User: How can a helical minibinder grip a site where greasy rings lie among charged side chains and exposed backbone groups? The target is 8-oxo-dGTP diphosphatase from Vibrionaceae.

Target sequence: MTIAKPHVIVVAGVIEKQGYYFIAQRFDDASQGGLWEFPGGKVEQGETPIQALERELSEELSITTTTGMWLADSVFDYGDKVVELKGYLSHWRQGDIMLNSHQKIAWVSLRQLADYQFCAADYPIIAALQQYIASRDSDIS

Starting binder: SEKEKRRELMAAVLELRARLSKLAEEGMEEAREAGFSEEKLEKLLETLRNIANQKVIEFAEENGTMSQVAKAVEEVKELREKAFEEVKNQ

Computed backbone of the complex, before any changes:
Amino acid sequence: MTIAKPHVIVVAGVIEKQGYYFIAQRFDDASQGGLWEFPGGKVEQGETPIQALERELSEELSITTTTGMWLADSVFDYGDKVVELKGYLSHWRQGDIMLNSHQKIAWVSLRQLADYQFCAADYPIIAALQQYIASRDSDIS
Amino acid sequence: SEKEKRRELMAAVLELRARLSKLAEEGMEEAREAGFSEEKLEKLLETLRNIANQKVIEFAEENGTMSQVAKAVEEVKELREKAFEEVKNQ
Repeated sequence: MTIAKPHVIVVAGVIEKQGYYFIAQRFDDASQGGLWEFPGGKVEQGETPIQALERELSEELSITTTTGMWLADSVFDYGDKVVELKGYLSHWRQGDIMLNSHQKIAWVSLRQLADYQFCAADYPIIAALQQYIASRDSDIS
Repeated sequence: SEKEKRRELMAAVLELRARLSKLAEEGMEEAREAGFSEEKLEKLLETLRNIANQKVIEFAEENGTMSQVAKAVEEVKELREKAFEEVKNQ
């Protein structure tokens, strides 16, 4: 191999409050502009994924969070790089949300997620979330 | 309408993911019955998850429909069989 492909680890947080999930819309002029996502970002050298997620949510939303259950972990080869996306539940602890890196936000139910167009990489996280909640709720029959 | 298309995409993605999860469970059970070591089971599981998530992402990027789910599942079956044999022979 004449070159090693860069591997980038990206984290995303699913913030839940009272049965609603936080999503954010990327700026129109950004990469994948206008699409919706769970907020997060790249893991920097010297960070664990959890440290990166809590830092990214602080930077992007001006809030303090703690990280809960892992939801999904996927690797996608874009040809010139490999991206590993790690999705977690995230718990809002302190602060008022500020839109430092996004143009819009929404708090949505699971059903309402279908009303939005997401970055393609977020769909495995959505699927994992839906399966987790459905599995947890199916015991009520 | 655009709302209907987004809802159809989401429904198809969720169906695809459910079928791929079942396929992965079947592959892991087959590997256990074939006597894979714990290391090989972990490697296979990671590979199957990555195959499934890559297919979901590609499907979403192409605005996949419910009628296309079965084809996407068949494509993953071929990749799963190859992954199973590669891990088995290591």

Expert: It has to cover the nonpolar surface while leaving polar groups a partner or access to water. Here the binder's first helix passes target Asp115, Tyr123 and Ala127, and its second passes target Asp73, Phe76 and Pro124. Every structure and every effect on binding described here comes from computation, with no laboratory measurement behind it.

User: Each trial alters the best binder so far, the baseline. What happens with arginine 7 to lysine, valine 56 to tyrosine and glutamate 61 to asparagine together?

Expert: Binder Arg7 touches target Ala114 and forms a salt bridge with Asp115, Val56 meets target Tyr123 and Pro124, and Glu61 meets target Ala120. The modelled interaction gets much weaker, and no reliable arrangement of the complex emerges. Crowding by tyrosine is plausible, but no single substitution can be blamed.

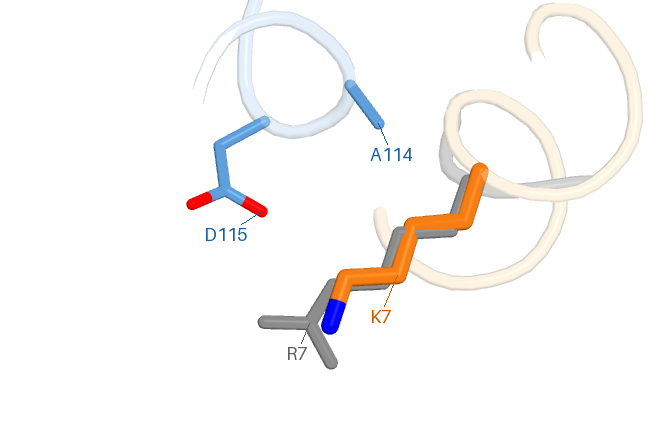
Arginine 7 to lysine beside target Ala114 and Asp115, with the old side chain gray, the new one orange and target residues blue. Each close-up shows one of several predicted models, with close polar atoms joined by dashes; the text counts only contacts that most of the models share.

User: What about leucine 14 to arginine?

Expert: This first-helix leucine rests against target Ala127 and Gln130. The substitution is predicted to impair binding severely. The binder cannot be placed with confidence, perhaps because a long, charged side chain replaces nonpolar packing poorly.

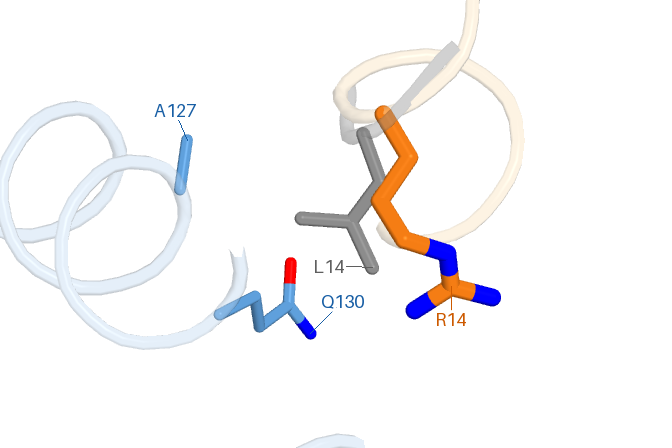
Leucine 14 to arginine, with target Ala127 and Gln130.

User: And alanine 60 to glycine, in the second helix?

Expert: The alanine lies against target Tyr123. With glycine, the modelled interaction is far weaker and the binder's position uncertain. Losing the methyl group probably costs both packing and helix stability.

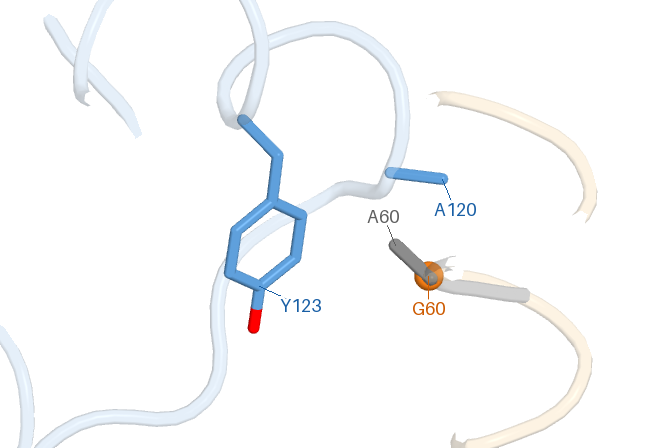
Alanine 60 to glycine, with target Ala120 and Tyr123.

User: How does asparagine 53 to histidine fare?

Expert: This second-helix asparagine hydrogen-bonds to the target's Asp73 backbone and touches its Ser74 and Pro124. Histidine is predicted to impair binding greatly, leaving no dependable contacts to inspect. Its ring may be unable to reproduce the amide's bonding geometry.

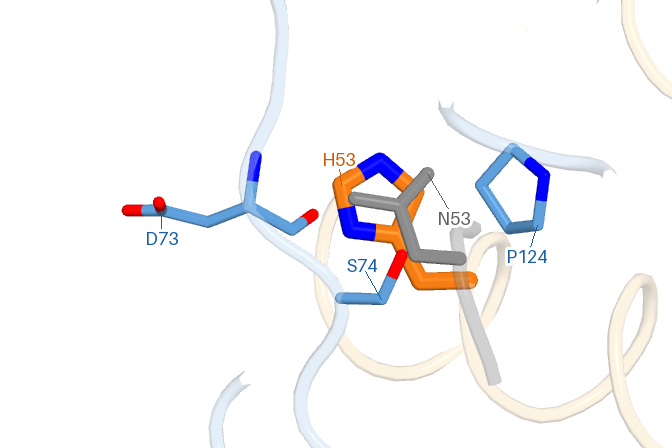
Asparagine 53 to histidine, with target Asp73, Ser74 and Pro124.

User: And asparagine 53 to tryptophan?

Expert: The same bond to target Asp73 is at stake, and the modelled interaction gets weaker. Tryptophan still touches target Ser74 and Pro124, but the bond disappears and binder Val56 loses target Tyr123. Bulk apparently cannot replace a well-aimed polar contact.

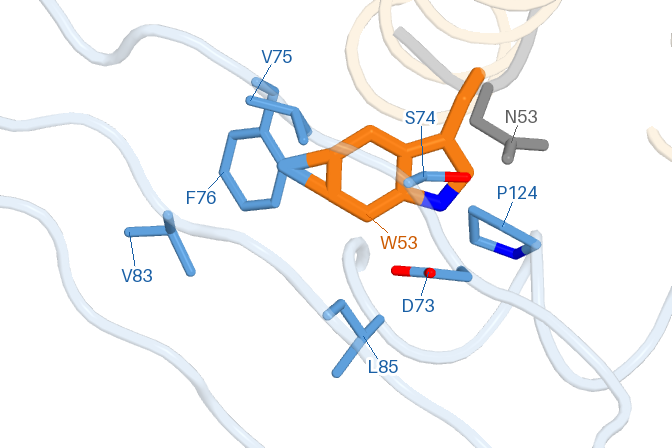
Asparagine 53 to tryptophan, with target residues including Asp73, Ser74, Phe76 and Pro124.

User: What does alanine 60 to tyrosine do?

Expert: Replacing the methyl group beside target Tyr123 with this large side chain is predicted to impair binding sharply. No trustworthy complex results. Taken with glycine, this suggests a space that needs filling but holds little.

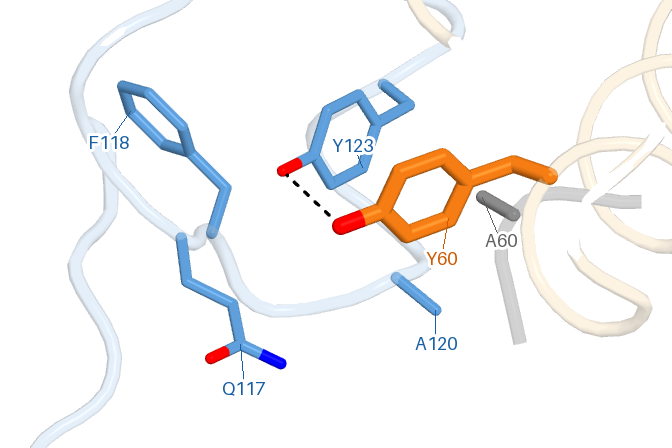
Alanine 60 to tyrosine, with target Gln117, Phe118, Ala120 and Tyr123.

User: What about asparagine 53 to glutamine?

Expert: The amide that bonds to target Asp73 moves one carbon farther out. The modelled interaction becomes much weaker, with no clear docking arrangement. All three replacements fit the inference that asparagine's exact reach matters.

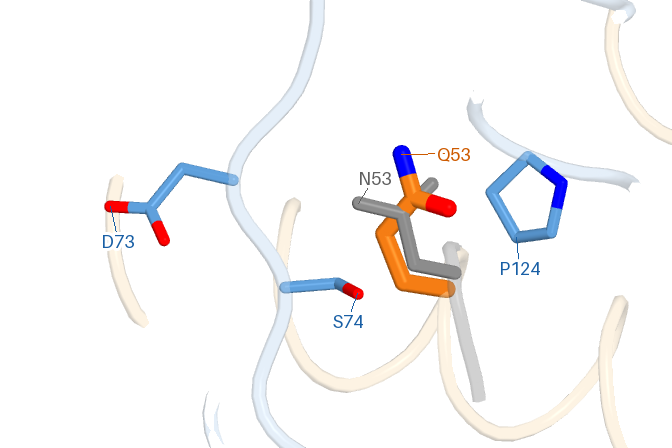
Asparagine 53 to glutamine, with target Asp73, Ser74 and Pro124.

User: And arginine 6 to aspartate, in the first helix?

Expert: The arginine lies along target Asp115, Tyr116 and Gln117, hydrogen-bonding to the Asp115 backbone. Aspartate is predicted to impair binding. It keeps only the Tyr116 and Gln117 contacts, probably because it cannot donate that bond and brings negative charge near an acidic residue.

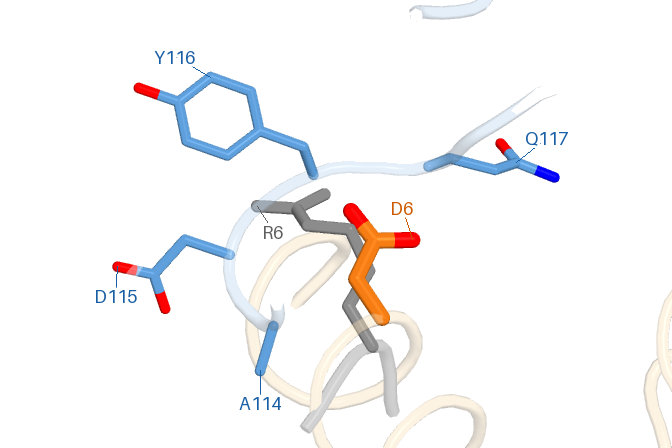
Arginine 6 to aspartate, with target Ala114, Asp115, Tyr116 and Gln117.

User: What follows from isoleucine 57 to threonine?

Expert: This second-helix isoleucine touches target Phe76, Ala120, Ala121 and Pro124. The modelled interaction gets stronger, so threonine enters the baseline. It retains target Phe76 and Ala120 and hydrogen-bonds to target Ser74, suggesting that a smaller, partly polar side chain suits this spot.

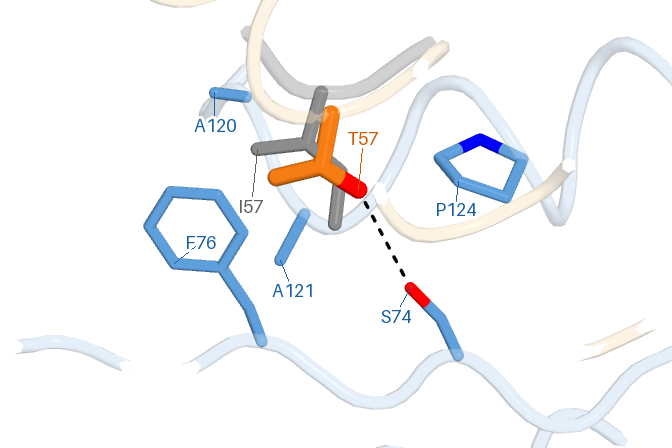
Isoleucine 57 to threonine, with target Ser74, Phe76, Ala120, Ala121 and Pro124.

User: And arginine 17 to alanine?

Expert: The arginine reaches from the first helix to target Ala127. Alanine is predicted to improve binding greatly and is carried forward. It only grazes target Ala127 and Gln131, and binder Leu9 loses target Tyr123, so the contacts do not explain the gain. Removing an awkward, bulky charge might.

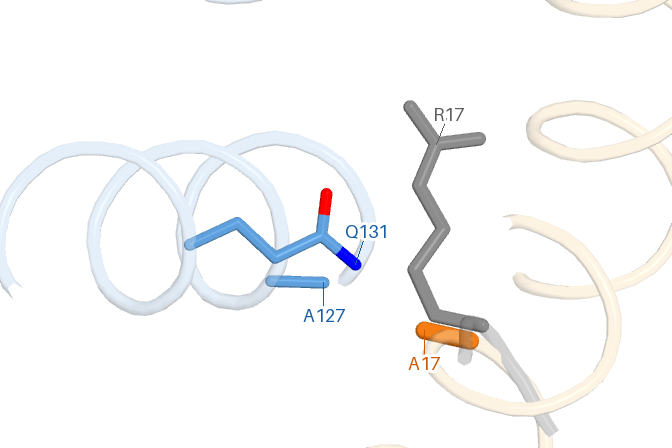
Arginine 17 to alanine, with target Ala127 and Gln131.

User: What about glutamate 2 to alanine?

Expert: This glutamate, at the start of the first helix, has no lasting target contact. Predicted binding is essentially unchanged, and the baseline stays. Alanine finds no partner either, which probably explains the indifference, although binder Lys3 loses contact with target Asp115.

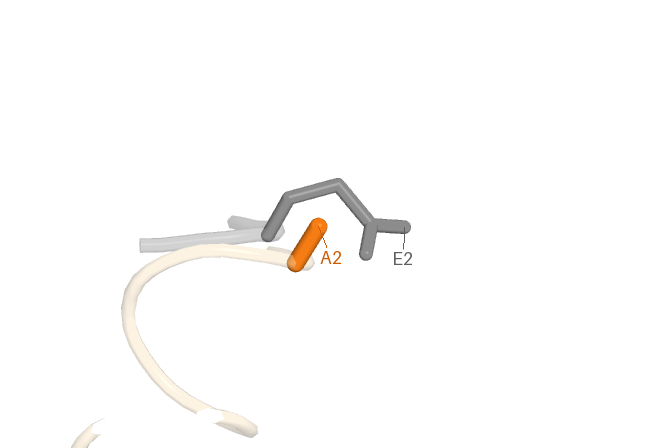
Glutamate 2 to alanine, with no target residue near enough to draw.

User: How does leucine 14 to arginine behave on this baseline?

Expert: The leucine still meets target Ala127 and Gln130, and the modelled interaction gets weaker without it. Arginine merely brushes Gln130, while binder Leu9 regains target Tyr123 and binder Lys3 loses target Asp115. Both trials suggest that leucine's nonpolar packing is useful.

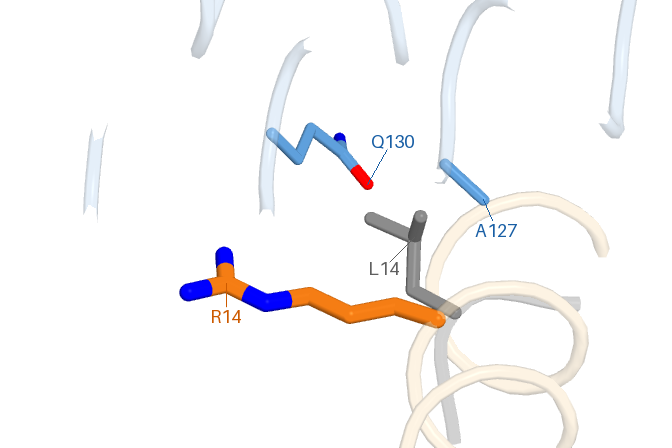
Leucine 14 to arginine, with target Ala127 and Gln130.

User: And glutamine 54 to phenylalanine?

Expert: In the current baseline, this second-helix glutamine only skims target Val75. The modelled interaction holds about level, so glutamine stays. Phenylalanine settles against target Phe76, but that added contact apparently brings little net benefit.

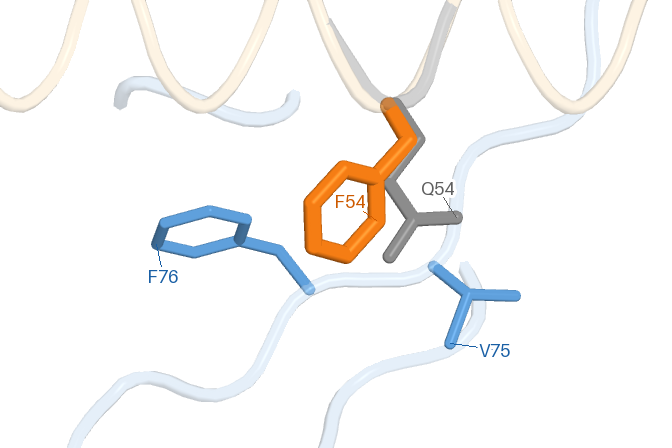
Glutamine 54 to phenylalanine, with target Val75 and Phe76.

User: What about lysine 3 to leucine, leucine 20 to alanine and valine 56 to isoleucine together?

Expert: In the binder's first helix, Lys3 touches target Asp115 and Leu20 has no steady target partner. Binder Val56 meets target Tyr123 and Pro124. The combination is predicted to improve binding, and all three join the baseline. Their own partners are unchanged, but binder Leu9 regains target Tyr123, and both Ser21 and the Ala17 backbone of the binder hydrogen-bond to target Gln131. The helices may seat more snugly, though the credit cannot be divided.

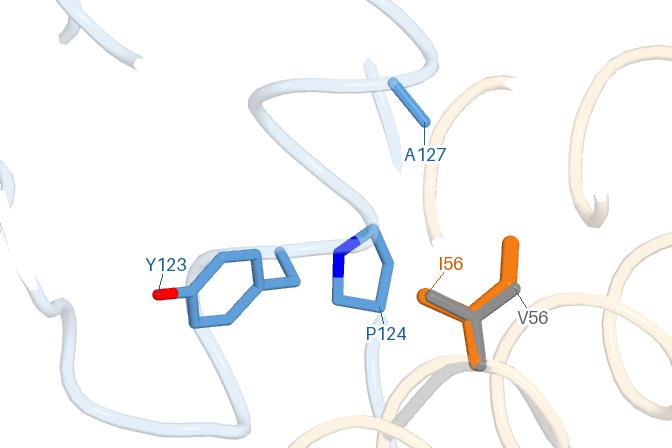
Valine 56 to isoleucine, with target Tyr123, Pro124 and Ala127.

User: And glutamate 58 to threonine?

Expert: This second-helix glutamate leans on target Phe76. Predicted binding stays much the same, and the substitution is not kept. Threonine scarcely reaches the ring, so this contact seems to matter little.

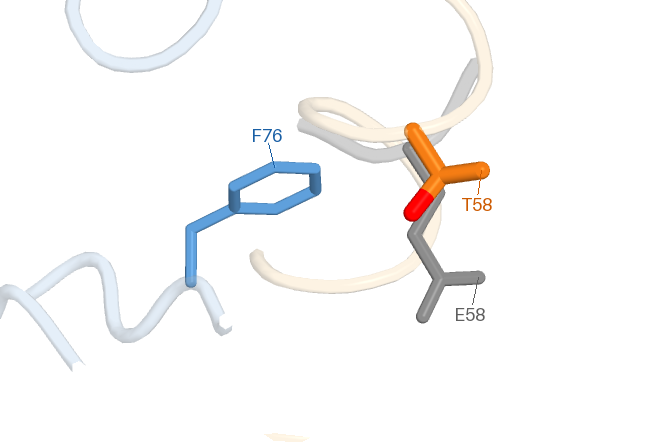
Glutamate 58 to threonine, with target Phe76.

User: What happens with arginine 7 to lysine, serine 21 to isoleucine and glutamate 61 to tyrosine?

Expert: Binder Arg7 touches target Ala114, shares a backbone hydrogen bond with it and pairs with target Asp115. Binder Ser21 bonds to target Gln131, and Glu61 touches target Phe76 and Ala120. The modelled interaction is about as strong as before, so the baseline stands. Lysine preserves arginine's contacts, and tyrosine adds target Tyr78. Isoleucine touches target Gln131, but both hydrogen bonds to that residue vanish. Gains and losses may cancel.

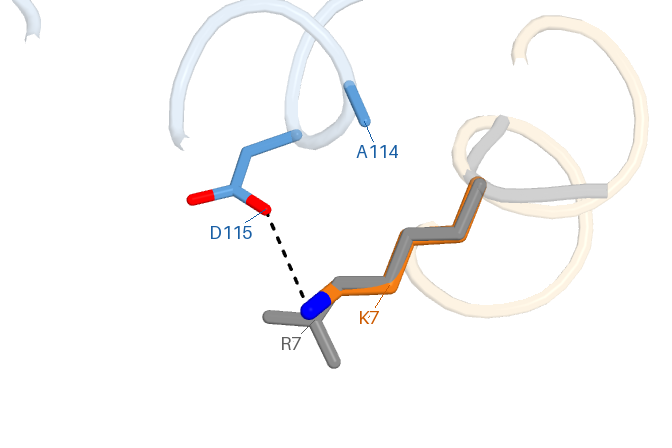
Arginine 7 to lysine, with target Ala114 and Asp115.

User: And leucine 9 to tyrosine?

Expert: This first-helix leucine sits against target Tyr123. The substitution is predicted to impair binding severely. Tyrosine touches target Tyr123 and Gln117, but binder Arg6 loses Gln117, and the hydrogen bonds from binder Arg7 and Ser21 to target Ala114 and Gln131 disappear. The larger ring probably nudges the helix out of place.

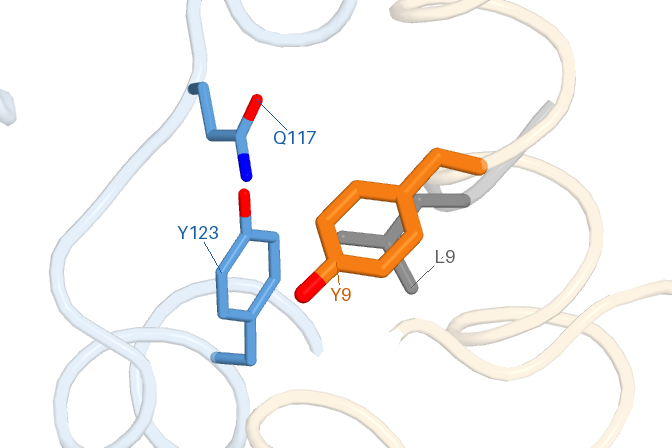
Leucine 9 to tyrosine, with target Gln117 and Tyr123.

User: Which design comes out best overall?

Expert: It combines isoleucine 57 to threonine, arginine 17 to alanine, lysine 3 to leucine, leucine 20 to alanine and valine 56 to isoleucine. Its modelled interaction is far stronger than the starting binder's, and its interface is predicted with confidence.

Final binder: SELEKRRELMAAVLELAARASKLAEEGMEEAREAGFSEEKLEKLLETLRNIANQKITEFAEENGTMSQVAKAVEEVKELREKAFEEVKNQ

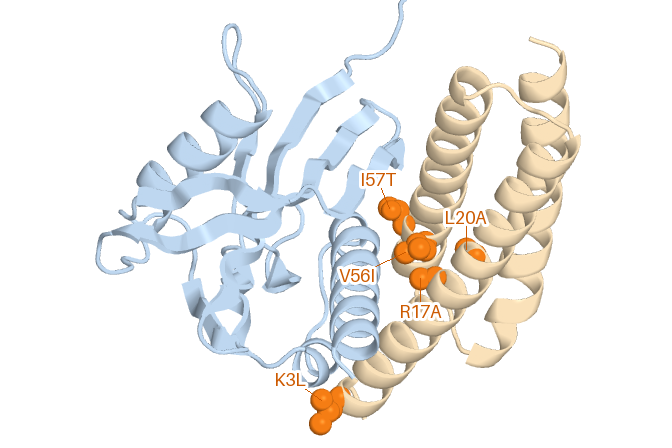
The final complex, with the target pale blue, the binder pale orange and side chains that differ from the start as orange spheres.

User: So what does this target want from a binder?

Expert: The predictions favor a closely fitted nonpolar core, with binder Leu9, Met10, Val13, Ile56 and Ala60 around target Tyr123, and binder Leu14 against target Ala127 and Gln130. Polar contacts frame it. Binder Asn53 and Arg6 bond to the target backbone at Asp73 and Asp115, a positive side chain at binder position 7 pairs with target Asp115, and binder Ser21 and the Ala17 backbone bond to target Gln131.

They also favor alanine over arginine at binder position 17 and threonine over isoleucine at 57, although threonine's bond to target Ser74 does not persist in the final model. Changing the contacts with target Phe76 from binder positions 54 and 58 makes little difference. In the binder, the predictions argue against tyrosine at 9 or 60, glycine at 60, arginine at 14, aspartate at 6 and larger replacements for Asn53.